Student: How does a nanobody grip a site where greasy side chains sit beside exposed backbone and charged groups? The target is an SCP2 domain-containing protein from Actinomycetota.

Target: MVKKIKYLSDEWIEKLNSVAQSHKGLSEATNDIELVIEYRVIGETIIAWQIKINKGDIDISFRGDSEPDVWFETNLSTAVSLFEGKINPLTAIIEGTMDIGGDPRKLLEKSIVFEQLDNLFETIRPVTGINVR

Starting nanobody: QVQLVESGGGLVRTGGSLRLSCAASGSSSSFFSFKWYRQAPGLQREWIATIITPELIGYASSVEGRFTGSRENEETVYLYLNNLEPEDTAVYYCEVYDSRERRRYWGQGTQVTVSS

Modelled complex:
Amino acid sequence: MVKKIKYLSDEWIEKLNSVAQSHKGLSEATNDIELVIEYRVIGETIIAWQIKINKGDIDISFRGDSEPDVWFETNLSTAVSLFEGKINPLTAIIEGTMDIGGDPRKLLEKSIVFEQLDNLFETIRPVTGINVR
Amino acid sequence: QVQLVESGGGLVRTGGSLRLSCAASGSSSSFFSFKWYRQAPGLQREWIATIITPELIGYASSVEGRFTGSRENEETVYLYLNNLEPEDTAVYYCEVYDSRERRRYWGQGTQVTVSS
């Protein structure tokens, strides 16, 4: 039986961070960027986690004391659909199923960063379980 | 304090065109997105367009192909209404979203009346 890592668990965040720290495309795309991106998933509780970019160095963790430069907020169903690539992030923003805040121009002007972040999520998707208990 | 002003409404015959304008002003320059809505008498307000950047614009299916949005700058957007029909008669509202403060502001609306 292939064991999958539960989406948004401690283990999942640790795995994503490990993959991100060795991801050359993302490191190269962010070599001149300092940015804190925050993802908020709203359900019975709020799960907030961050991608911290410091000139190519990537650190992924649950939210601590760092204030985000840009943040995204969805419910769990939308977060899952976005992670699985079933819906387009732009469509979600336009239709209001994903809120965005802070200074989104810091990220929107960096199309290559979006591409590398999508690539990162694709890498972890095969080992991620959505309904694993 | 943000103020939002729509303009460009008026009376037009079926098949005609109008350009609506929406201008936001105030102390904030964090205007992320503009939305256009319309409300006909006795009906609920209907979303018709979202304008994020000059290249990122979405439309409701009811107006796609006939209405075109554009964004001139951080504070100003337009909505071009083409091939107008009597069913397009409504008060058209603009909403701006300030992403830094997470606040939405609405204008007072501009009346569009399409005659047969």
């Amino acid at each position: 039986m292939v064991k999958k890592i539960k989406y948004l668990s401690d283990e999942w965040i640790e795995k994503l961070n490990s993959v991100a720290q060795s991801h050359k495309g993302l490191s190269e795309a962010t070599n001149d960027i300092e940015l804190v991106i925050e993802y908020r998933v709203i359900g019975e509780t709020i799960i907030a986690w961050q991608i911290k970019i410091n000139k190519g160095d990537i650190d992924i963790s649950f939210r601590g004391d760092s204030e985000p430069d840009v943040w995204f907020e969805t419910n769990l169903s939308t977060a899952v659909s976005l992670f699985e690539g079933k819906i387009n992030p732009l469509t979600a923003i336009i239709e209001g199923t994903m809120d965005i805040g802070g200074d989104p121009r810091k990220l929107l002007e960096k199309s290559i960063v979006f591409e590398q972040l999508d690539n990162l999520f694709e890498t972890i998707r095969p080992v991620t379980g959505i309904n694993v208990r | 304090q943000v103020q939002l002003v729509e303009s460009g409404g008026g009376l037009v015959r079926t098949g005609g065109s109008l350009r609506l304008s929406c201008a936001a002003s105030g102390s904030s320059s964090s205007f992320f997105s503009f939305k256009w809505y319309r409300q006909a008498p006795g009906l609920q307000r209907e979303w018709i367009a979202t304008i994020i950047t000059p290249e990122l614009i979405g439309y409701a299916s009811s107006v796609e192909g006939r209405f075109t949005g554009s964004r001139e700058n951080e504070e100003t957007v337009y909505l071009y209404l083409n091939n107008l029909e009597p069913e397009d008669t409504a008060v058209y509202y603009c909403e701006v979203y300030d992403s830094r403060e997470r606040r939405r502001y609405w204008g007072q609306g501009t009346q569009v009346t399409v005659s047969s």

Tutor: It must cover the nonpolar surface while satisfying the polar groups it buries. Nothing here is measured: structures and binding effects are all computed. Numbering is sequential along each chain, not by an antibody scheme.

Initially, binder Phe32 in CDR1 rests against target Ile93, Ile100, Pro104 and Leu108. Binder Trp47 and Thr50 meet target Ile94. In CDR3, Tyr97, Ser99 and Arg100 hydrogen-bond to the target's backbone, while Arg102 and Arg104 pair with its acidic side chains.

Student: What is the net effect of R100K?

Tutor: A predicted loss in binding. Binder Arg100 makes a backbone-to-backbone hydrogen bond with target Gly102, whereas lysine finds no lasting contact. The pose shifts, and binder Tyr97 and Ser99 each lose a hydrogen bond. Keeping the positive charge is apparently not enough.

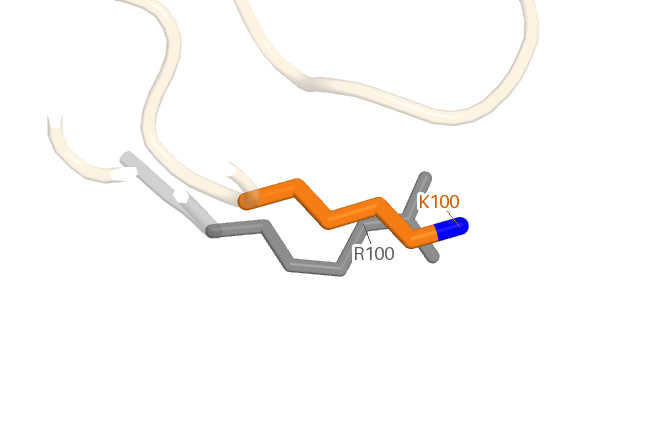
R100K, with the parent laid onto the mutant's pose, has the old side chain gray and the new orange; target residues, blue in other close-ups, are too distant to draw. In every panel, a dashed line is a polar contact in that particular model; the text counts only contacts that most of the models share.

Student: Summarise the consequence of S29D, T50I and G58V together.

Tutor: Greatly reduced binding is predicted. In the parent, Ser29 grazes target Arg105, while Thr50 lies against target Ile94 and Gly58 just reaches it. The mutant cannot be placed reliably, and no single replacement can be blamed.

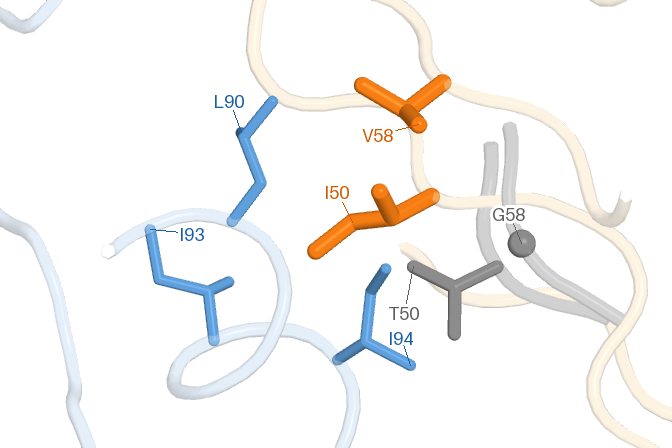
T50I and G58V are shown with target Leu90, Ile93 and Ile94.

Student: Do F32I, I52P and R100L give the target a stronger partner?

Tutor: No, a much weaker one is expected, with no dependable pose. The replacements remove binder Phe32's ring from the hydrophobic patch, put proline beside target Ile93 and Ile94, and alter a residue bonded to target Gly102. Any of these could matter.

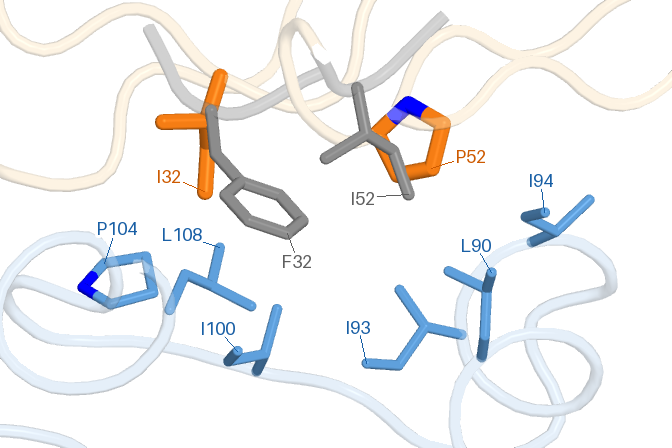
F32I and I52P, laid onto the parent's pose, appear with target Leu90, Ile93, Ile94, Ile100, Pro104 and Leu108.

Student: What would you anticipate from L56I?

Tutor: A predicted improvement, so this mutant becomes the parent. In CDR2, Leu56 rests on target Leu90, whereas isoleucine only brushes target Ile94. The side chain stays hydrophobic and branches nearer the backbone, but the contacts do not explain the gain.

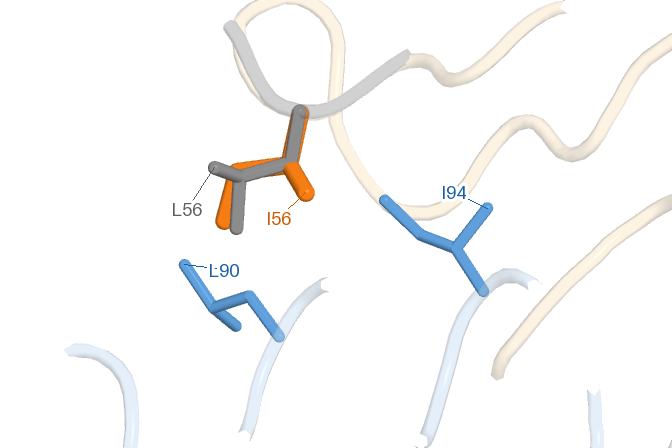
L56I is shown with target Leu90 and Ile94.

Student: What is the net effect of S99T?

Tutor: A large computed loss. Binder Ser99 fits against target Gly101 and Pro104 and makes two hydrogen bonds to the backbone of target Gly102. Threonine touches target Gly102 and Pro104 but makes neither bond. It still has a hydroxyl, so the difficulty may be how it sits in this particular parent.

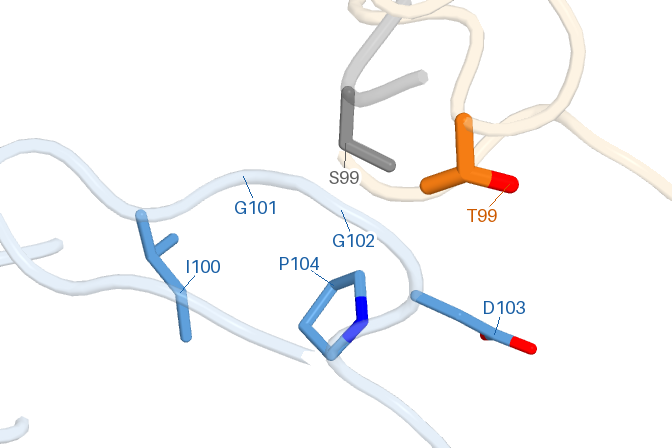
S99T is shown with target residues Ile100 through Pro104.

Student: How would you sum up F32S, I52T and I56V?

Tutor: Sharply reduced binding, by prediction, and no trustworthy pose. All three shrink binder side chains facing the target's hydrophobic surface around Ile93 and Ile94, and two add hydroxyls. Poorer nonpolar coverage is a plausible cause, though their shares cannot be separated.

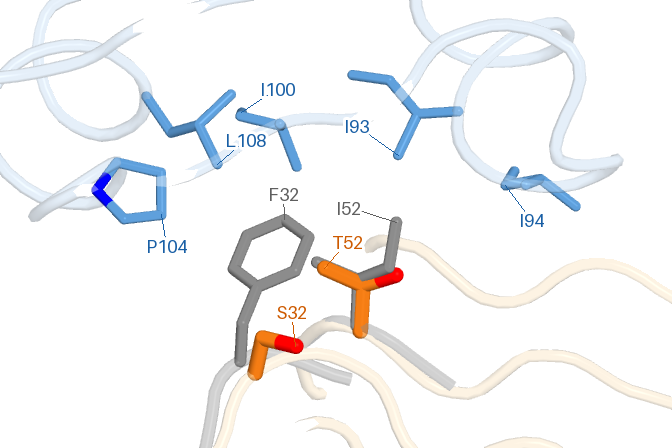
F32S and I52T, laid onto the parent's pose, appear with target Ile93, Ile94, Ile100, Pro104 and Leu108.

Student: Does I52F make a stronger partner?

Tutor: No, a far weaker one is predicted. Ile52 in CDR2 skims target Ile93 and Ile94, while phenylalanine reaches target Ile93, Ile100 and Leu108. Binder Phe31 and Ile56 gain contacts, but binder Phe32 leaves target Ile93, Ile100 and Pro104. The two rings may be competing for one patch.

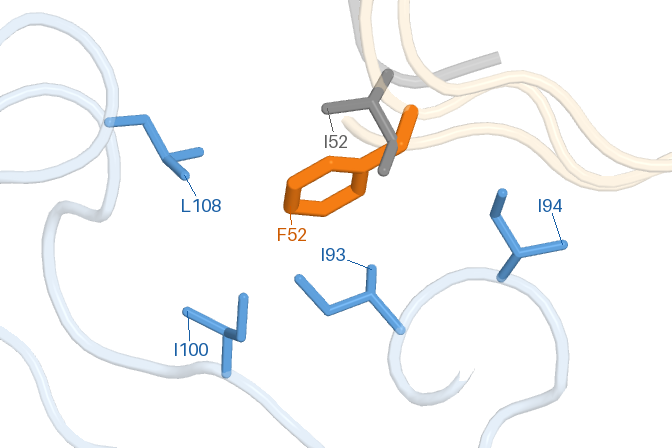
I52F is shown with target Ile93, Ile94, Ile100 and Leu108.

Student: What should I expect from S99R?

Tutor: A steep decline in modelled binding. Binder Ser99 nestles against the target's backbone at Gly101 and Gly102. Arginine is probably too long for that space, although without a reliable pose this remains an inference.

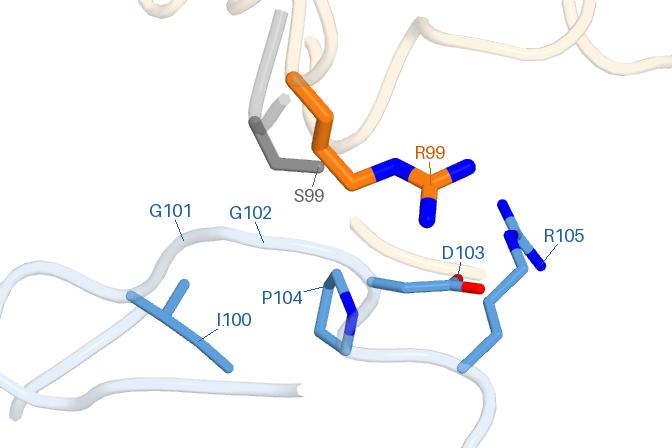
S99R, laid onto the parent's pose, appears with target residues Ile100 through Arg105.

Student: What does K35P do on balance?

Tutor: No net effect is predicted, and the parent stays. Binder Lys35 lightly touches target Ile94 and Gly96, and proline has no persistent contact. Binder Thr50 also loses a hydrogen bond to the backbone of target Ile94, suggesting that these interactions are dispensable here.

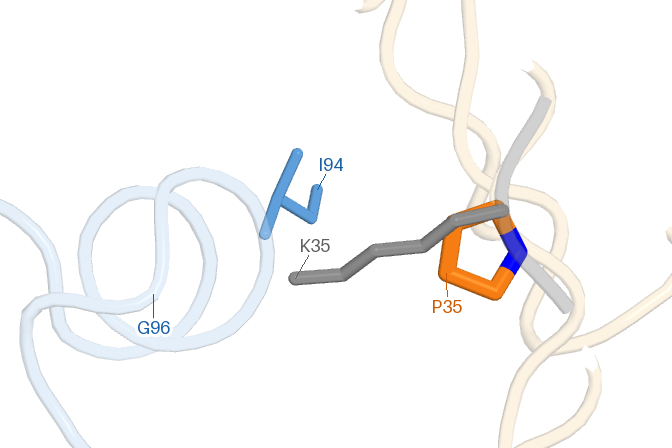
K35P is shown with target Ile94 and Gly96.

Student: Summarise the consequence of G58L.

Tutor: Strongly reduced binding is expected. Gly58 in CDR2 just reaches target Ile94, and the leucine mutant has no convincing placement. Glycine takes little room and permits unusual backbone angles, and either property might matter here.

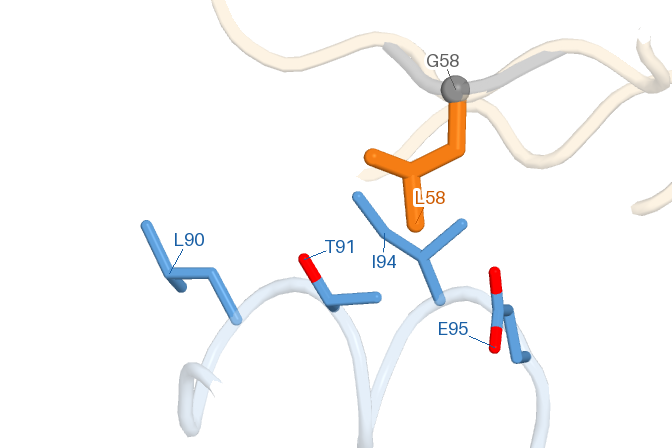
G58L, laid onto the parent's pose, appears with target Leu90, Thr91, Ile94 and Glu95.

Student: Do S33M, E55R and S99T together yield a stronger partner?

Tutor: Yes, a stronger one is predicted, and all three carry forward. Binder Ser33 and Glu55 have no stable contacts; now Met33 lies against target Ile100 and Pro104, and Arg55 grazes the oppositely charged target Glu109. Binder Thr99 keeps both hydrogen bonds to target Gly102 this time.

CDR1 also rearranges: Phe32 leaves target Ile93, Ile100 and Pro104, while Phe31 meets target Pro104 and Arg105. Since S99T alone fares badly, its companions seem to change its setting, but neither is tested singly.

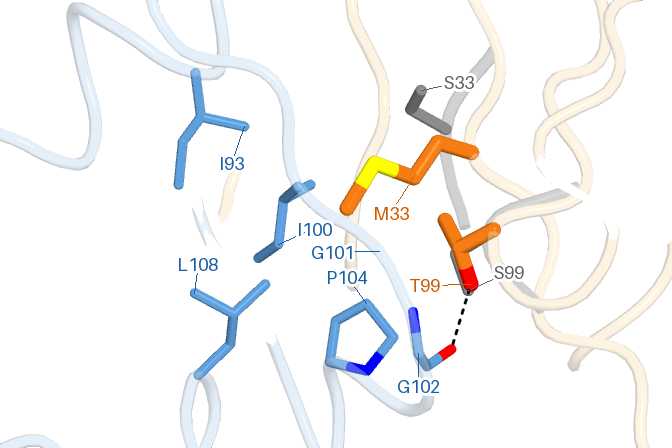
S99T and S33M are shown with target Ile93, Ile100, Gly101, Gly102, Pro104 and Leu108.

Student: What outcome would you anticipate for R104S?

Tutor: A predicted decline. Binder Arg104 forms a salt bridge with target Asp99, which short, neutral serine cannot replace. The pose shifts, with binder Phe32 taking over target Pro104 from binder Phe31 and Met33. The charge pair may help hold the nanobody's orientation.

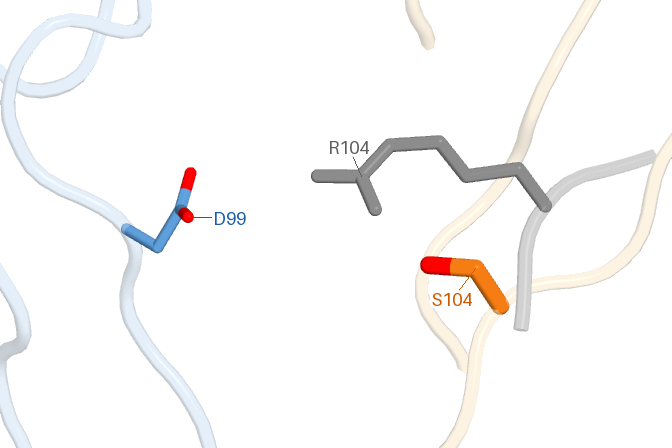
R104S is shown with target Asp99.

Student: And the net effect of M33A?

Tutor: A large predicted loss, with no credible pose. Binder Met33 covers target Ile100 and Pro104 with a long, flexible, nonpolar side chain, whereas alanine offers only a methyl group. This parent seems to depend on that reach.

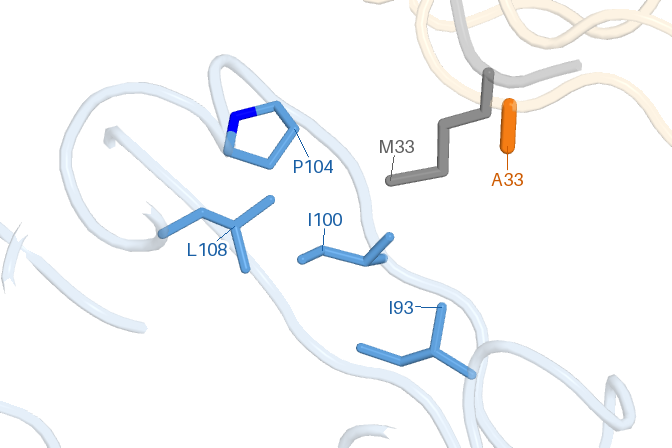
M33A is shown with target Ile93, Ile100, Pro104 and Leu108.

Student: Sum up G58P.

Tutor: Computed binding is greatly reduced. Proline presses on target Ile94, which glycine only skims. Elsewhere, binder Phe32 returns to the hydrophobic patch, binder Met33 loses target Ile100, and binder Phe31 loses target Pro104 and Arg105. Replacing this glycine may disturb the wider fit despite closer local contact.

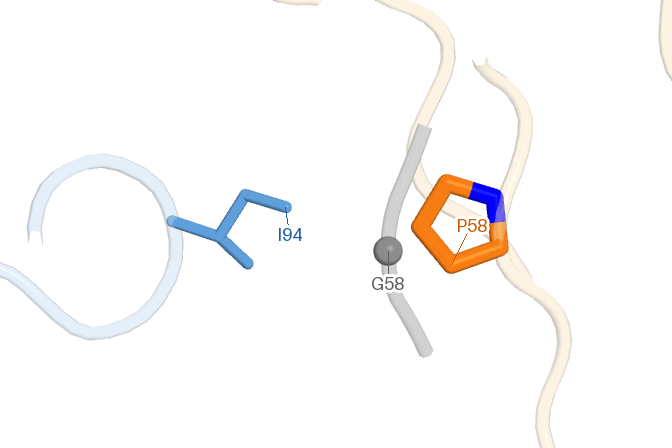
G58P is shown with target Ile94.

Student: Is the mutant with T50P, G58Y and T99L a stronger partner?

Tutor: No, it is modelled as much weaker. Binder Pro50 and Tyr58 both contact target Ile94, but Thr50's hydrogen bond to it disappears. Binder Leu99 meets target Ile100 and Pro104 without threonine's bonds to target Gly102, and the pose moves. The lost bonds may contribute, despite a new one from binder Lys35, but the three effects are entangled.

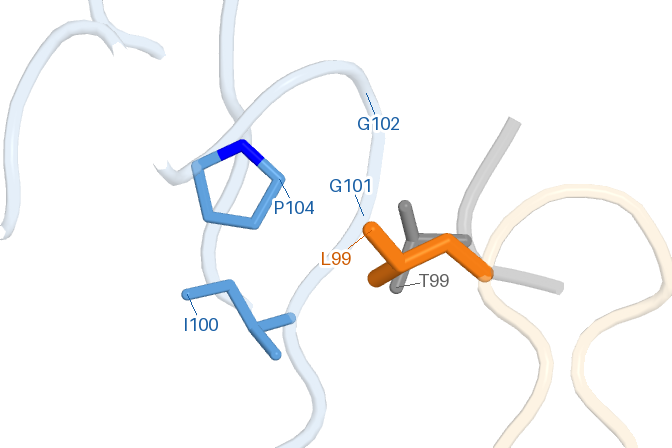
T99L is shown with target Ile100, Gly101, Gly102 and Pro104.

Student: What would you expect of F31Y?

Tutor: An improvement in predicted binding, making this the parent. Binder Phe31 lies on target Pro104 and Arg105, whereas tyrosine settles against target Gly102 and Asp103. Its hydroxyl may suit that polar loop, though no hydrogen bond is evident. Binder Trp47 gains contact with target Glu95, while binder Arg100 gives up a salt bridge to target Asp103.

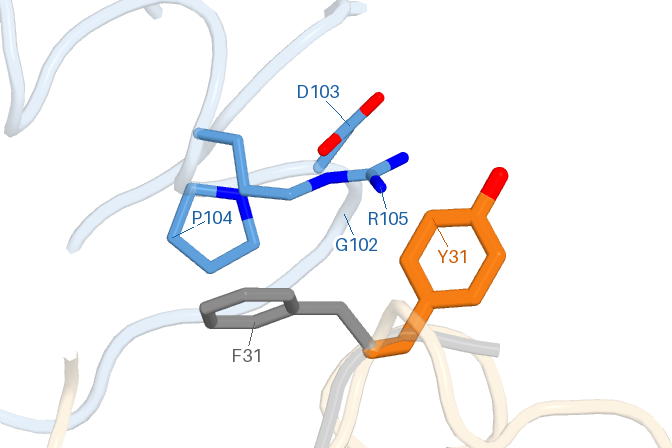
F31Y is shown with target Gly102, Asp103, Pro104 and Arg105.

Student: What is the net result of M33D, Y97M and R100Y?

Tutor: A large expected loss. Binder Asp33 only brushes target Ile100 and Pro104, nonpolar neighbours ill suited to a charge. Binder Met97 lacks tyrosine's hydrogen bond to the backbone of target Ile100. Binder Tyr100 lies against target Gly102 and Asp103, where arginine makes scant contact. The first two changes look costly, but this mutant isolates neither.

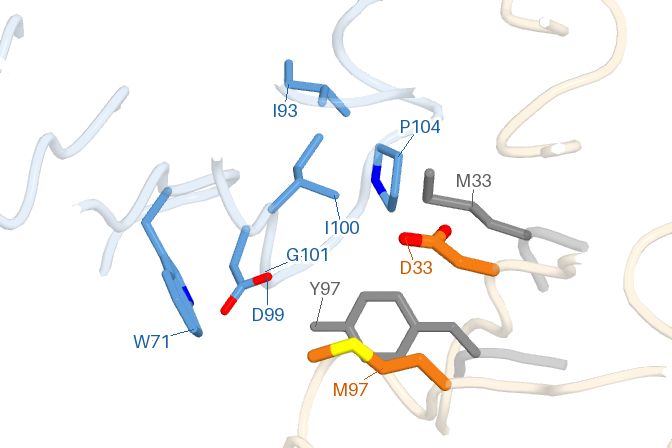
M33D and Y97M are shown with target Trp71, Ile93, Asp99, Ile100, Gly101 and Pro104.

Student: Summarise the consequence of Y97V.

Tutor: Much reduced binding is predicted. Binder Tyr97 hydrogen-bonds to the backbone of target Ile100, in a strand, while valine makes no sustained contact. The position probably needs both tyrosine's length and its polar tip.

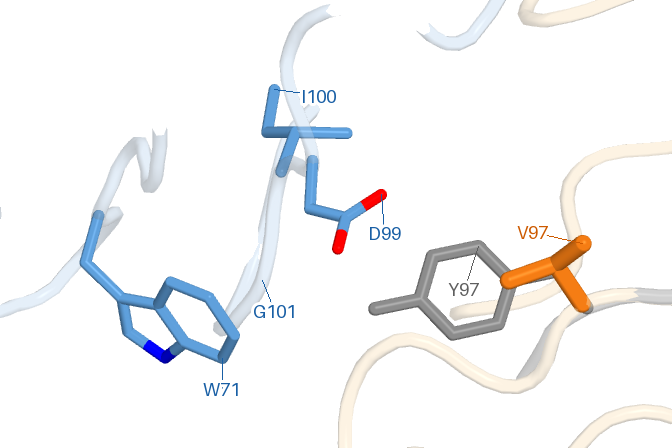
Y97V is shown with target Trp71, Asp99, Ile100 and Gly101.

Student: Which design comes out best overall?

Tutor: The one carrying F31Y, S33M, E55R, L56I and S99T. It is predicted to bind far better than the start, with a confidently modelled interface.

Final nanobody: QVQLVESGGGLVRTGGSLRLSCAASGSSSSYFMFKWYRQAPGLQREWIATIITPRIIGYASSVEGRFTGSRENEETVYLYLNNLEPEDTAVYYCEVYDTRERRRYWGQGTQVTVSS

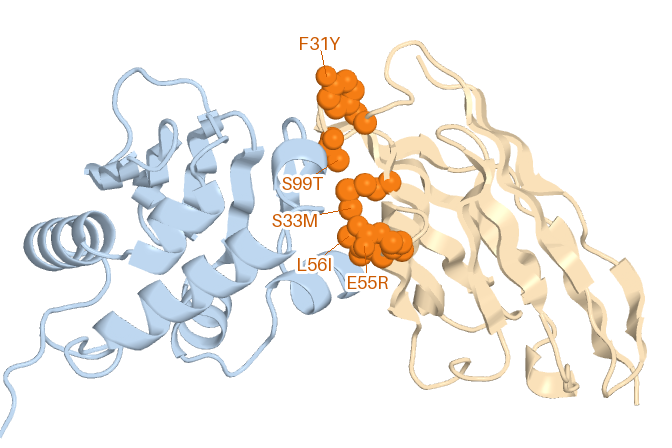
The whole final complex has the target pale blue and the binder pale orange, with side chains that differ from the start as orange spheres.

Student: So what does this target want from a binder?

Tutor: The predictions favor nonpolar coverage alongside hydrogen bonds to the target's backbone. Binder Met33 supplies a long hydrophobic side chain for target Ile100 and Pro104. Binder Trp47 and Thr50 cover target Ile94, binder Ile56 now meets target Leu90 and Leu108, and binder Tyr31 sets a polar aromatic against target Gly102 and Asp103.

In CDR3, they favor tyrosine at 97 to bond with target Ile100, and a small hydroxyl-bearing residue at 99 to bond with target Gly102, with threonine's success depending on its surroundings. Binder Arg102 pairs with target Glu73 and Asp99, and binder Arg104 also pairs with that aspartate.

In the binder, they argue against replacing Gly58, shortening Met33 or Tyr97, placing phenylalanine at 52 or a large residue at 99, exchanging Arg100 for lysine, and removing Arg104's charge. A new contact can cost others nearby, so judge each replacement by the whole predicted interface.